Student: The target is the anti-sigma F factor antagonist from unclassified Eubacteriales: MKLVYKCIGKNMVVKFIGEIDHHQSKTVREEIDSVIYNDNIKNIIFDFSNVDFMDSSGIGMILGRYKKVEDKDGKIFLVNVRGNLDDIFKISGLYSVAQKYNTVSEALEVV

The starting binder is an antibody Fv: VH: EVQLVESGGGLVKPGGSLKLSCAASGFTFSSYEMSWVRQTPEKRLEWVAMISYNGSRKYYPDSVKGRFTISRDNAKNTLYLQMSSLRSEDTAMYYCARLLLSGGFDYWGQGTLVTVSA VL: DIQMTQSPASQSASLGESVTITCLASQTVDIYVAWYQQKPGKSPQLLIYAMNILKDGVPSRFSGSGSGTKFSFKISSLQAEDFVSYYCQQHSDIPWTFGGGTKLEIK

Co-folded model of the target and the binder:
Amino acid sequence: MKLVYKCIGKNMVVKFIGEIDHHQSKTVREEIDSVIYNDNIKNIIFDFSNVDFMDSSGIGMILGRYKKVEDKDGKIFLVNVRGNLDDIFKISGLYSVAQKYNTVSEALEVV
Amino acid sequence: EVQLVESGGGLVKPGGSLKLSCAASGFTFSSYEMSWVRQTPEKRLEWVAMISYNGSRKYYPDSVKGRFTISRDNAKNTLYLQMSSLRSEDTAMYYCARLLLSGGFDYWGQGTLVTVSA
Amino acid sequence: DIQMTQSPASQSASLGESVTITCLASQTVDIYVAWYQQKPGKSPQLLIYAMNILKDGVPSRFSGSGSGTKFSFKISSLQAEDFVSYYCQQHSDIPWTFGGGTKLEIK
């Protein structure tokens, strides 16, 4: 699994490449948190276009990042969510704390 | 109603083998990660194994790695734990547990007792 | 491996009082702490996960707080059924690990 990101103002766009599982979740969380702190990130856009598998560690990672930005009225956006992943996000209740959009550009227009 | 019912526990000698089963009902079994957690006679809780929704990922602590194998049959709504090379420190109540969204265990069975004694 | 040091090991209290149980993690566990109740002869039951989220059906007198390495679990206005055992658990890193437990006894 590889994490690619870029910052656009106070917005962090995070793209996952590959599979997100329990072995990698701590490293992923720490990398994202370092960027949040160092670049004073308010909003996070998670791009799932290259994710074929995610378990509960990925769901937990997103929830934890919501809690980290919530204090400064930051928002979590989920983009390019397809197929089985969309069903998992619905069942998990993740859409109650994060907003679904089709593309990164659409999410950036609302920030 | 979510139910998890373990079976297969018993008395076994050191070095022996045992296979535990957990029958699941009241939820879509194939949509959940599942785990085994044990409680020792000293009441210590220890995570033992976890398996992903489709069985493609299996996780173990070092204390049981290489001796225990978790598996699932989603067509039969059943979780398994194959234990081998059993030691006295493996004596415990073994619980089948369902993982919640954030990695907690939201439903537990009633347990099956495994006793490893000479 | 992350060690969870739970304190106290036992606690006496009276009905209607409040109690706080603490868990210290040997490394940061972010927000990923769960709290369980275990009645004698029964399996553990989840009360709180992700530090402060109550599982559905859990009374509001139970609460959790903390972050990083220090976590607290509080029971306000103790009721008779609350005098049982409690465990914390980190679910940040595999292997997932539990605290040693706290037995709550009626004074």

How does it sit on the target?

Tutor: No binder here has been made or tested, so structures and outcomes alike are predictions. Numbering runs sequentially along each chain, without an antibody scheme.

The heavy chain mainly covers the target's loops. Heavy-chain R57 forms salt bridges with target E19 and D21, heavy-chain Y53 rests on target F53, and heavy-chain Y59 lies against target H22 and H23. The light chain faces basic, helical surface, where its D30 and D93 pair with target residues including K26, R29 and R65.

Student: Would a variant with heavy-chain L101→W and light-chain N52→D bind better than the start?

Tutor: Probably not; they are predicted to be even, so the start remains the current lead. In CDR-H3, leucine touches target I59, while tryptophan also reaches D55, S56, I88 and S92. The aspartate turns a hydrogen bond with target K67 into a salt bridge, but light-chain D30 loses its bridge to target K68.

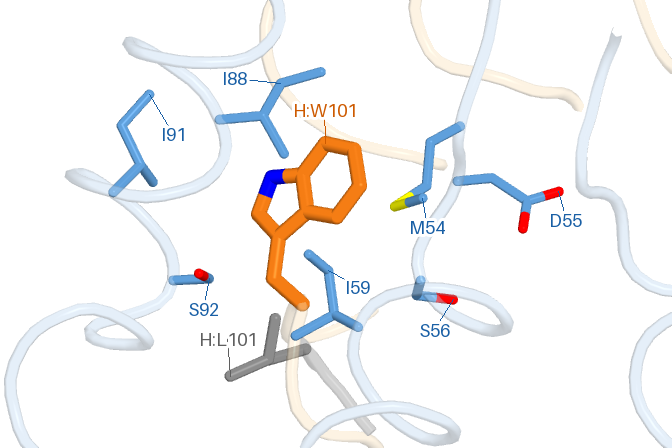
Heavy-chain L101→W, old side chain gray and new orange, with target residues including I59, I88 and S92 in blue. Only one of the repeated predictions is pictured each time, with dashes for its possible hydrogen bonds; the discussion ignores those that don't recur across predictions.

Student: Does heavy-chain S52→R with L101→W help or hurt?

Tutor: Neither, in the predictions. The CDR-H2 serine only grazes target F53, whereas arginine lies against it and pairs with target E19 and D55. Tryptophan spreads as before. Losses may offset this: heavy-chain R57 leaves target F53, and heavy-chain E33 loses its hydrogen bond to target H22.

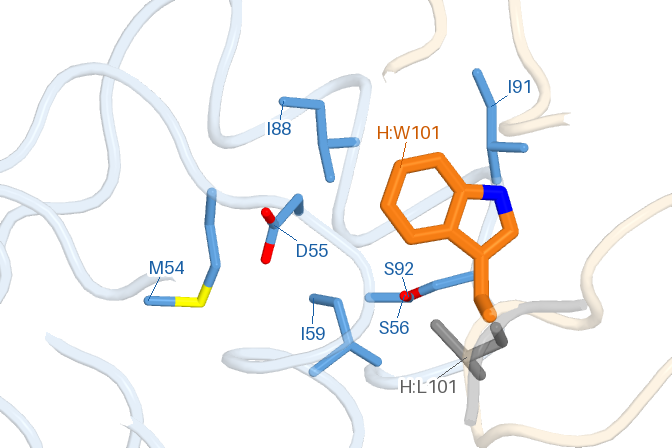
Heavy-chain L101→W beside target D55, I59 and I88.

Student: After heavy-chain S52→R and S102→G, plus light-chain M51→D and N52→D, does the binder attach better?

Tutor: No, it is expected to attach less well, despite salt bridges from the arginine to target E19 and D55 and from light-chain D52 to target K67. The other positions make little contact before or after, so the contacts don't explain the decline.

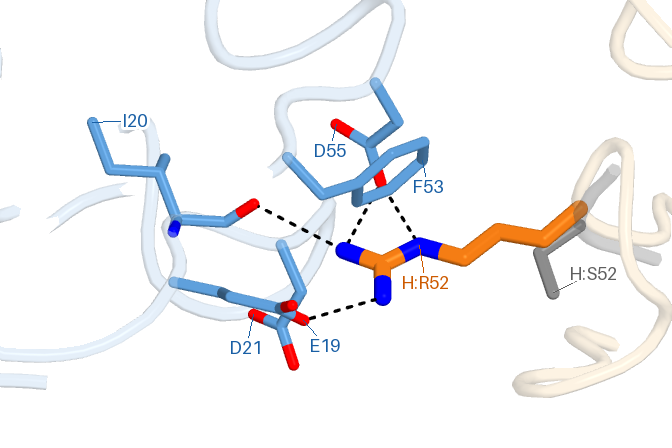
Heavy-chain S52→R beside target E19, I20 and D55.

Student: Would heavy-chain L101→I, S102→A and G103→S with light-chain I94→Y beat the current lead?

Tutor: Probably not; it is predicted to fall far short. Originally, heavy-chain L101 touches target I59 and light-chain I94 touches target H23. The variant cannot be placed reliably, so its new contacts and the cause are unknown.

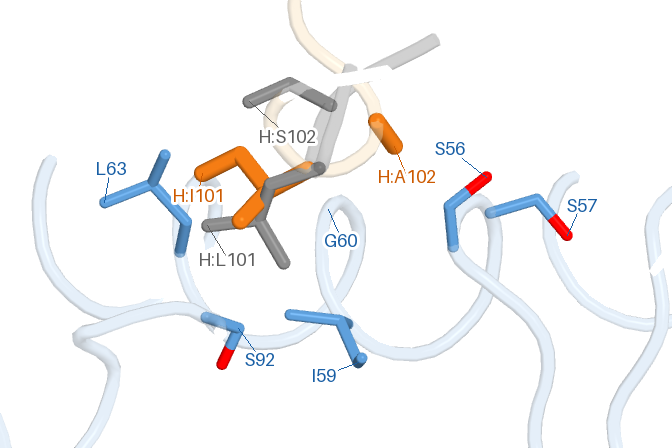
Heavy-chain L101→I and S102→A with target S56, I59 and L63.

Student: Do heavy-chain R57→L, Y59→W and S102→K with light-chain S92→F help or hurt?

Tutor: They hurt predicted binding badly, and no dependable pose emerges. Leucine cannot keep the arginine's salt bridges to target E19 and D21, nor phenylalanine the serine's hydroxyl for bonding to target R29. Either loss could contribute.

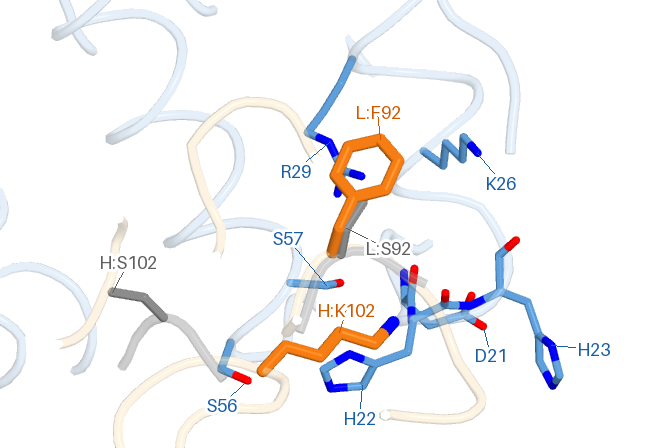
Heavy-chain S102→K and light-chain S92→F, laid onto the earlier design's pose, with target K26, R29 and S56.

Student: Is attachment better after heavy-chain S52→R and L99→I?

Tutor: No, it is modelled as weaker. Arginine again pairs with target E19 and D55, while heavy-chain R57 shifts off target F53. Isoleucine, like leucine, only brushes the target. Added salt bridges evidently don't guarantee a gain.

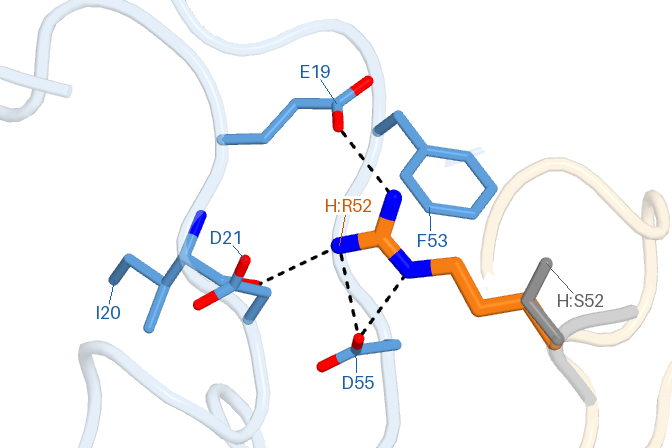
Heavy-chain S52→R beside target E19, F53 and D55.

Student: If heavy-chain L101→W were combined with light-chain Y32→L, would that beat the current lead?

Tutor: Most likely, yes; it is predicted to bind better and becomes the current lead. Tryptophan again spans target I59, I88 and S92. The CDR-L1 leucine stays against target G60, giving up the tyrosine's hydrogen bond there and its contact with target R29. Heavy-chain Y59 gains hydrogen bonds to target D55 and the H22 backbone. Since the earlier tryptophan variants only draw even, the smaller light-chain residue may let the interface settle, though neither mutation appears alone.

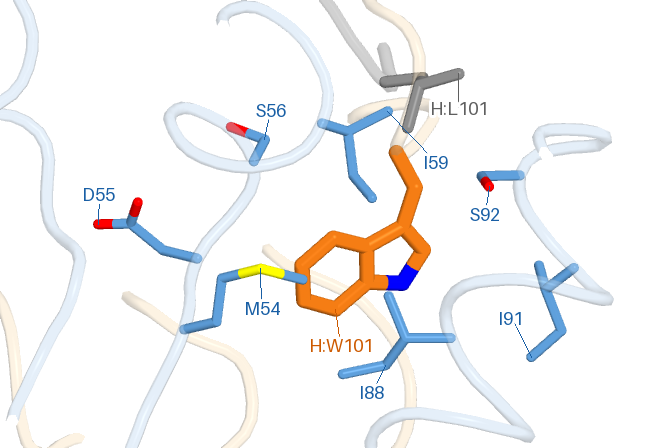
Heavy-chain L101→W among target I59, I88, I91 and S92.

Student: From there, do heavy-chain Y32→F, Y59→F and W101→L with light-chain I94→L help or hurt?

Tutor: They hurt greatly, by prediction. Heavy-chain F59 still touches the target histidines but lacks the hydrogen-bonding hydroxyl. Heavy-chain L101 reaches only target I91, which heavy-chain residue 32 now lets go. The light-chain leucine keeps contact with target H22, so the heavy-chain losses look the likelier cause.

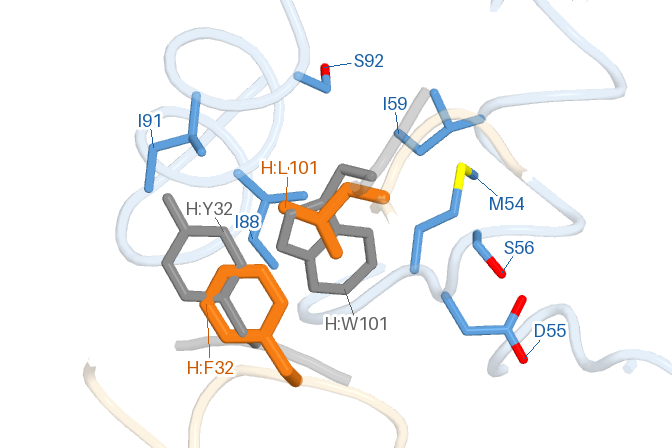
Heavy-chain W101→L and Y32→F near target I59, I88 and I91.

Student: Does the binder hold better after heavy-chain Y53→G and Y59→K?

Tutor: No, its computed hold is far weaker. Glycine removes both the ring against target F53 and a hydrogen bond to target N84. Lysine scarcely reaches target H23, losing the tyrosine's bonds to H22 and D55. These target loops seem to suit aromatic rings with polar tips.

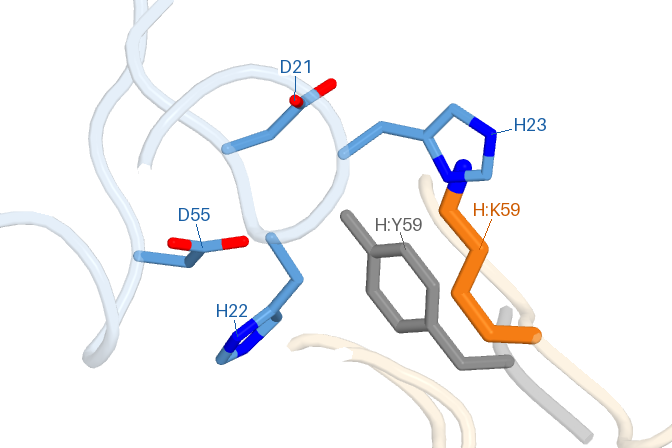
Heavy-chain Y59→K beside target H22, H23 and D55.

Student: Would heavy-chain S56→G with Y59→S outdo the current lead?

Tutor: Probably not; it falls short in the predictions. Heavy-chain S56 hardly meets the target to begin with, while serine at 59 is too short to replace the tyrosine against target H22 and D55. That again suggests the tyrosine matters.

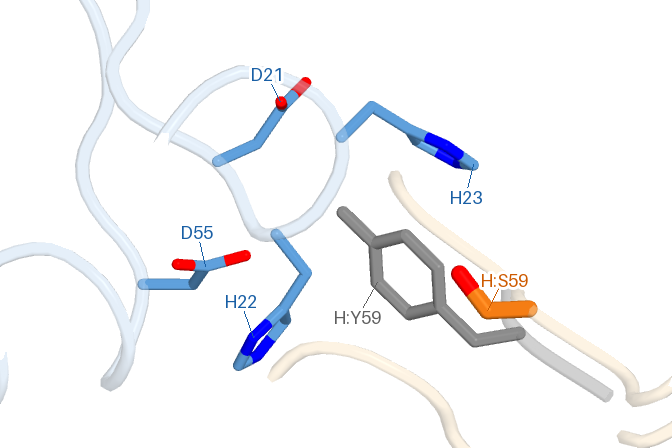
Heavy-chain Y59→S beside target H22, H23 and D55.

Student: Does heavy-chain Y53→D with W101→L help or hurt?

Tutor: It is predicted to hurt severely. Aspartate still touches target F53 but loses the bond to N84. Leucine meets target I91 and S92 without the tryptophan's reach to D55, S56, I59 and I88. Both mutations may share the blame.

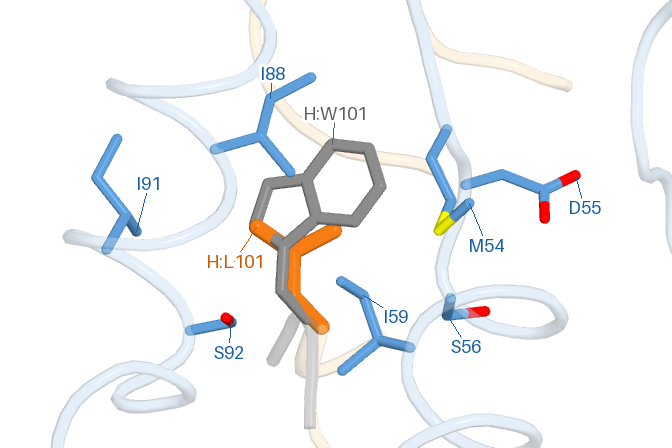
Heavy-chain W101→L near target I88, I91 and S92.

Student: After light-chain N52→E and H91→Y, does it attach better?

Tutor: Yes, modelled attachment improves, and both mutations carry forward. The CDR-L2 asparagine has no steady partner at this stage, whereas glutamate forms a salt bridge with target K67. Light-chain I31 also gains contact with target L63 and G64, and light-chain D93 pairs with target K26. Charge matching is a plausible reason, although light-chain residue 91, without steady contact in either form, could act indirectly.

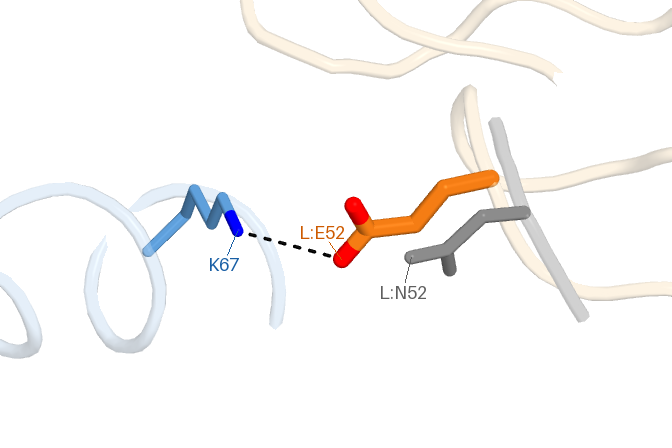
Light-chain N52→E beside target K67.

Student: Would a variant with heavy-chain Y32→I, N54→I, S56→F and Y59→K beat that?

Tutor: Probably not; its predicted binding is much poorer. Heavy-chain I54 gains contact with target F53, but heavy-chain I32 loses target I91 and the new phenylalanine finds no partner. Lysine again forfeits the tyrosine's packing and hydrogen bonds around target H22 and D55.

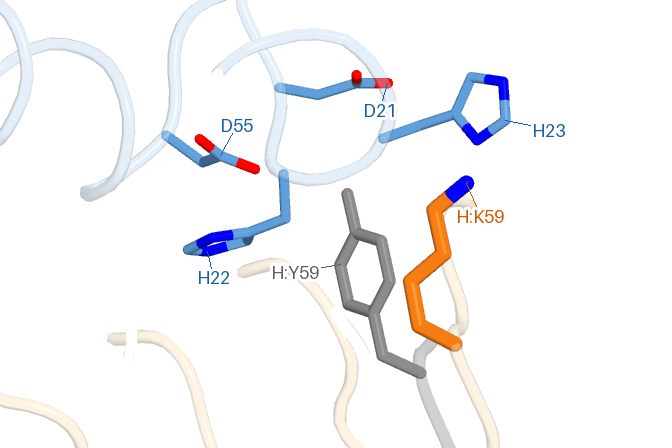
Heavy-chain Y59→K near target D21, H22, H23 and D55.

Student: Do heavy-chain L100→A and light-chain E52→D help or hurt?

Tutor: Neither, as computed, so the current lead stays. Leucine and alanine both merely skim target S56, and either acid pairs with target K67. Charge seems to matter more there than length.

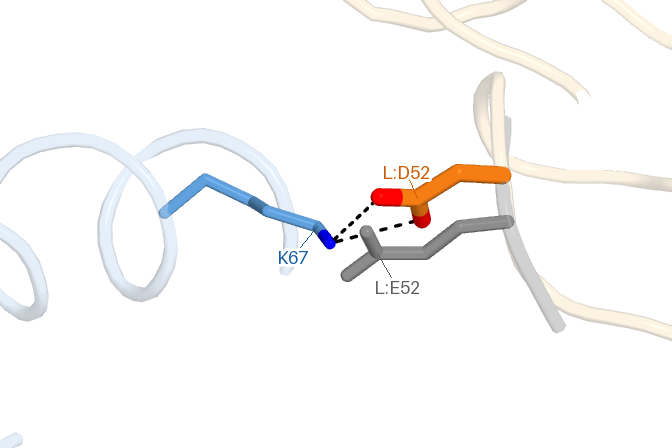
Light-chain E52→D beside target K67.

Student: Is binding better with heavy-chain E33→R and W101→I plus light-chain S92→Y and I94→T?

Tutor: No, it is expected to be far worse, and the pose is too uncertain to read. The mutations replace residues that hydrogen-bond to target S56 and R29, cover the patch around target I88 and touch target H22. None can be singled out.

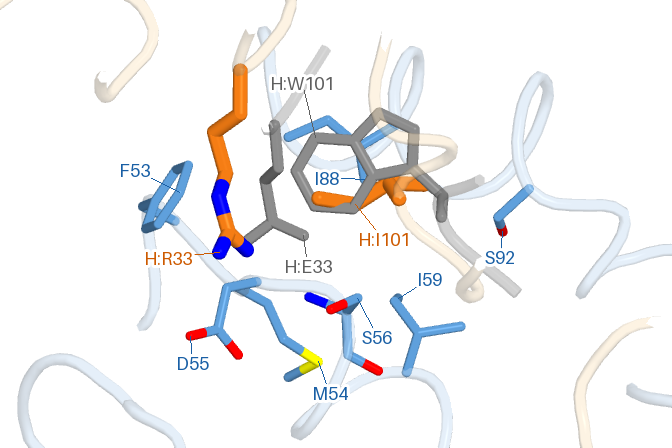
Heavy-chain W101→I and E33→R with target D55, S56 and I88.

Student: Would heavy-chain S52→R, L99→I and L100→A with light-chain E52→D beat the current lead?

Tutor: Most likely, yes; predicted binding improves, and all these mutations are kept. Arginine retains the serine's contact with target F53 and adds salt bridges to E19 and D21. Heavy-chain residues 99 and 100 still only skim target S56, and the aspartate keeps target K67.

Heavy-chain S52→R with L99→I hurts in the starting design, where arginine pairs with target D55 instead of D21. The surrounding mutations may therefore decide whether it sits usefully.

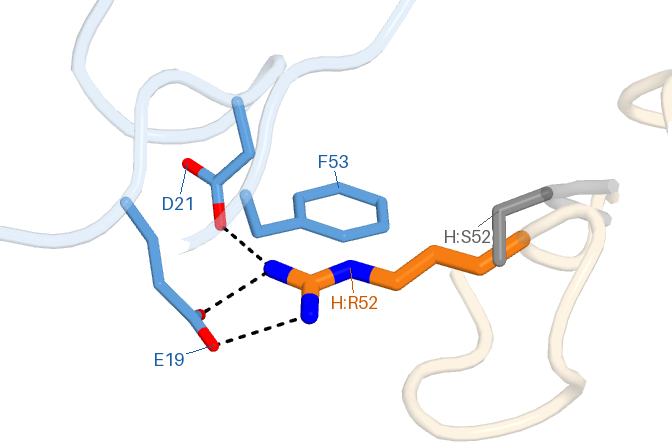
Heavy-chain S52→R beside target E19, D21 and F53.

Student: Does light-chain I31→T with L32→I help or hurt?

Tutor: It hurts predicted binding sharply. Threonine keeps target K67 but loses L63 and G64, and isoleucine keeps target G60 but loses R29. Glycines expose a helix's backbone, so a close fit here may depend on exact nonpolar shape.

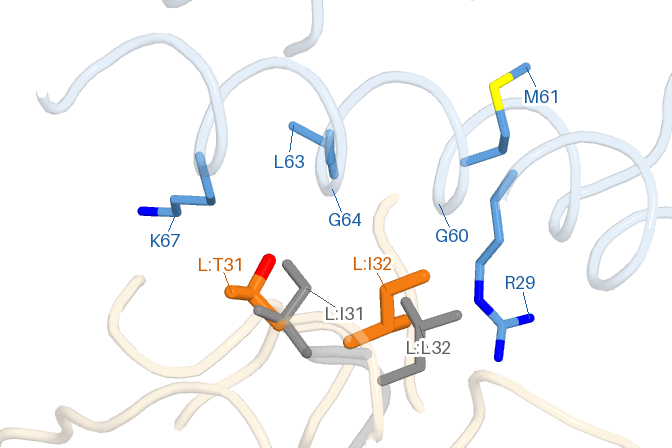
Light-chain I31→T and L32→I near target R29, G60, L63, G64 and K67.

Student: Which design is best overall?

Tutor: The one carrying heavy-chain S52→R, L99→I, L100→A and L101→W with light-chain Y32→L, N52→D and H91→Y. It is predicted to bind far better than the start, with a confidently modelled interface: VH: EVQLVESGGGLVKPGGSLKLSCAASGFTFSSYEMSWVRQTPEKRLEWVAMIRYNGSRKYYPDSVKGRFTISRDNAKNTLYLQMSSLRSEDTAMYYCARIAWSGGFDYWGQGTLVTVSA VL: DIQMTQSPASQSASLGESVTITCLASQTVDILVAWYQQKPGKSPQLLIYAMDILKDGVPSRFSGSGSGTKFSFKISSLQAEDFVSYYCQQYSDIPWTFGGGTKLEIK

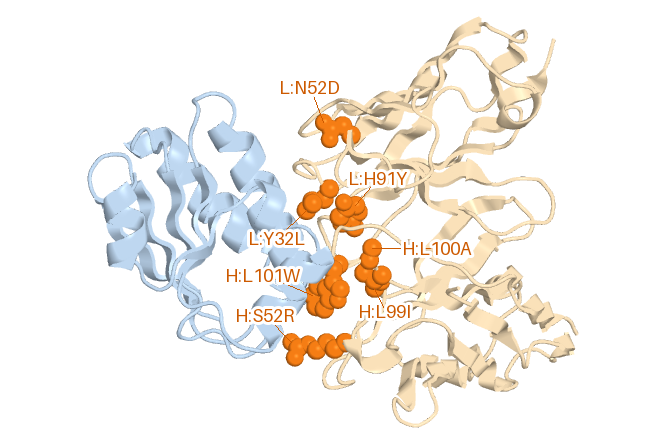
The final complex, target pale blue and binder pale orange, with side chains that differ from the start as orange spheres.

Student: So what does this target want from a binder?

Tutor: On the heavy chain, the predictions favor tryptophan at 101 over target I88, I91 and S92, tyrosine at 53 against target F53 and N84, and tyrosine at 59 against target H22 and H23. Arginine at heavy-chain 57, and at 52 in suitable surroundings, matches acidic target E19 and D21.

On the light chain, they favor acids at 30, 52 and 93 facing target K26, R29, R65 and K67, with isoleucine at 31 and leucine at 32 along the target helix around G60 and G64.

They disfavor variants that shrink those aromatics, reshape that nonpolar pair, or replace the hydrogen-bonding heavy-chain E33 or light-chain S92. Because the mutations come in groups, these preferences are inferences, and a new salt bridge is best weighed against the contacts it displaces.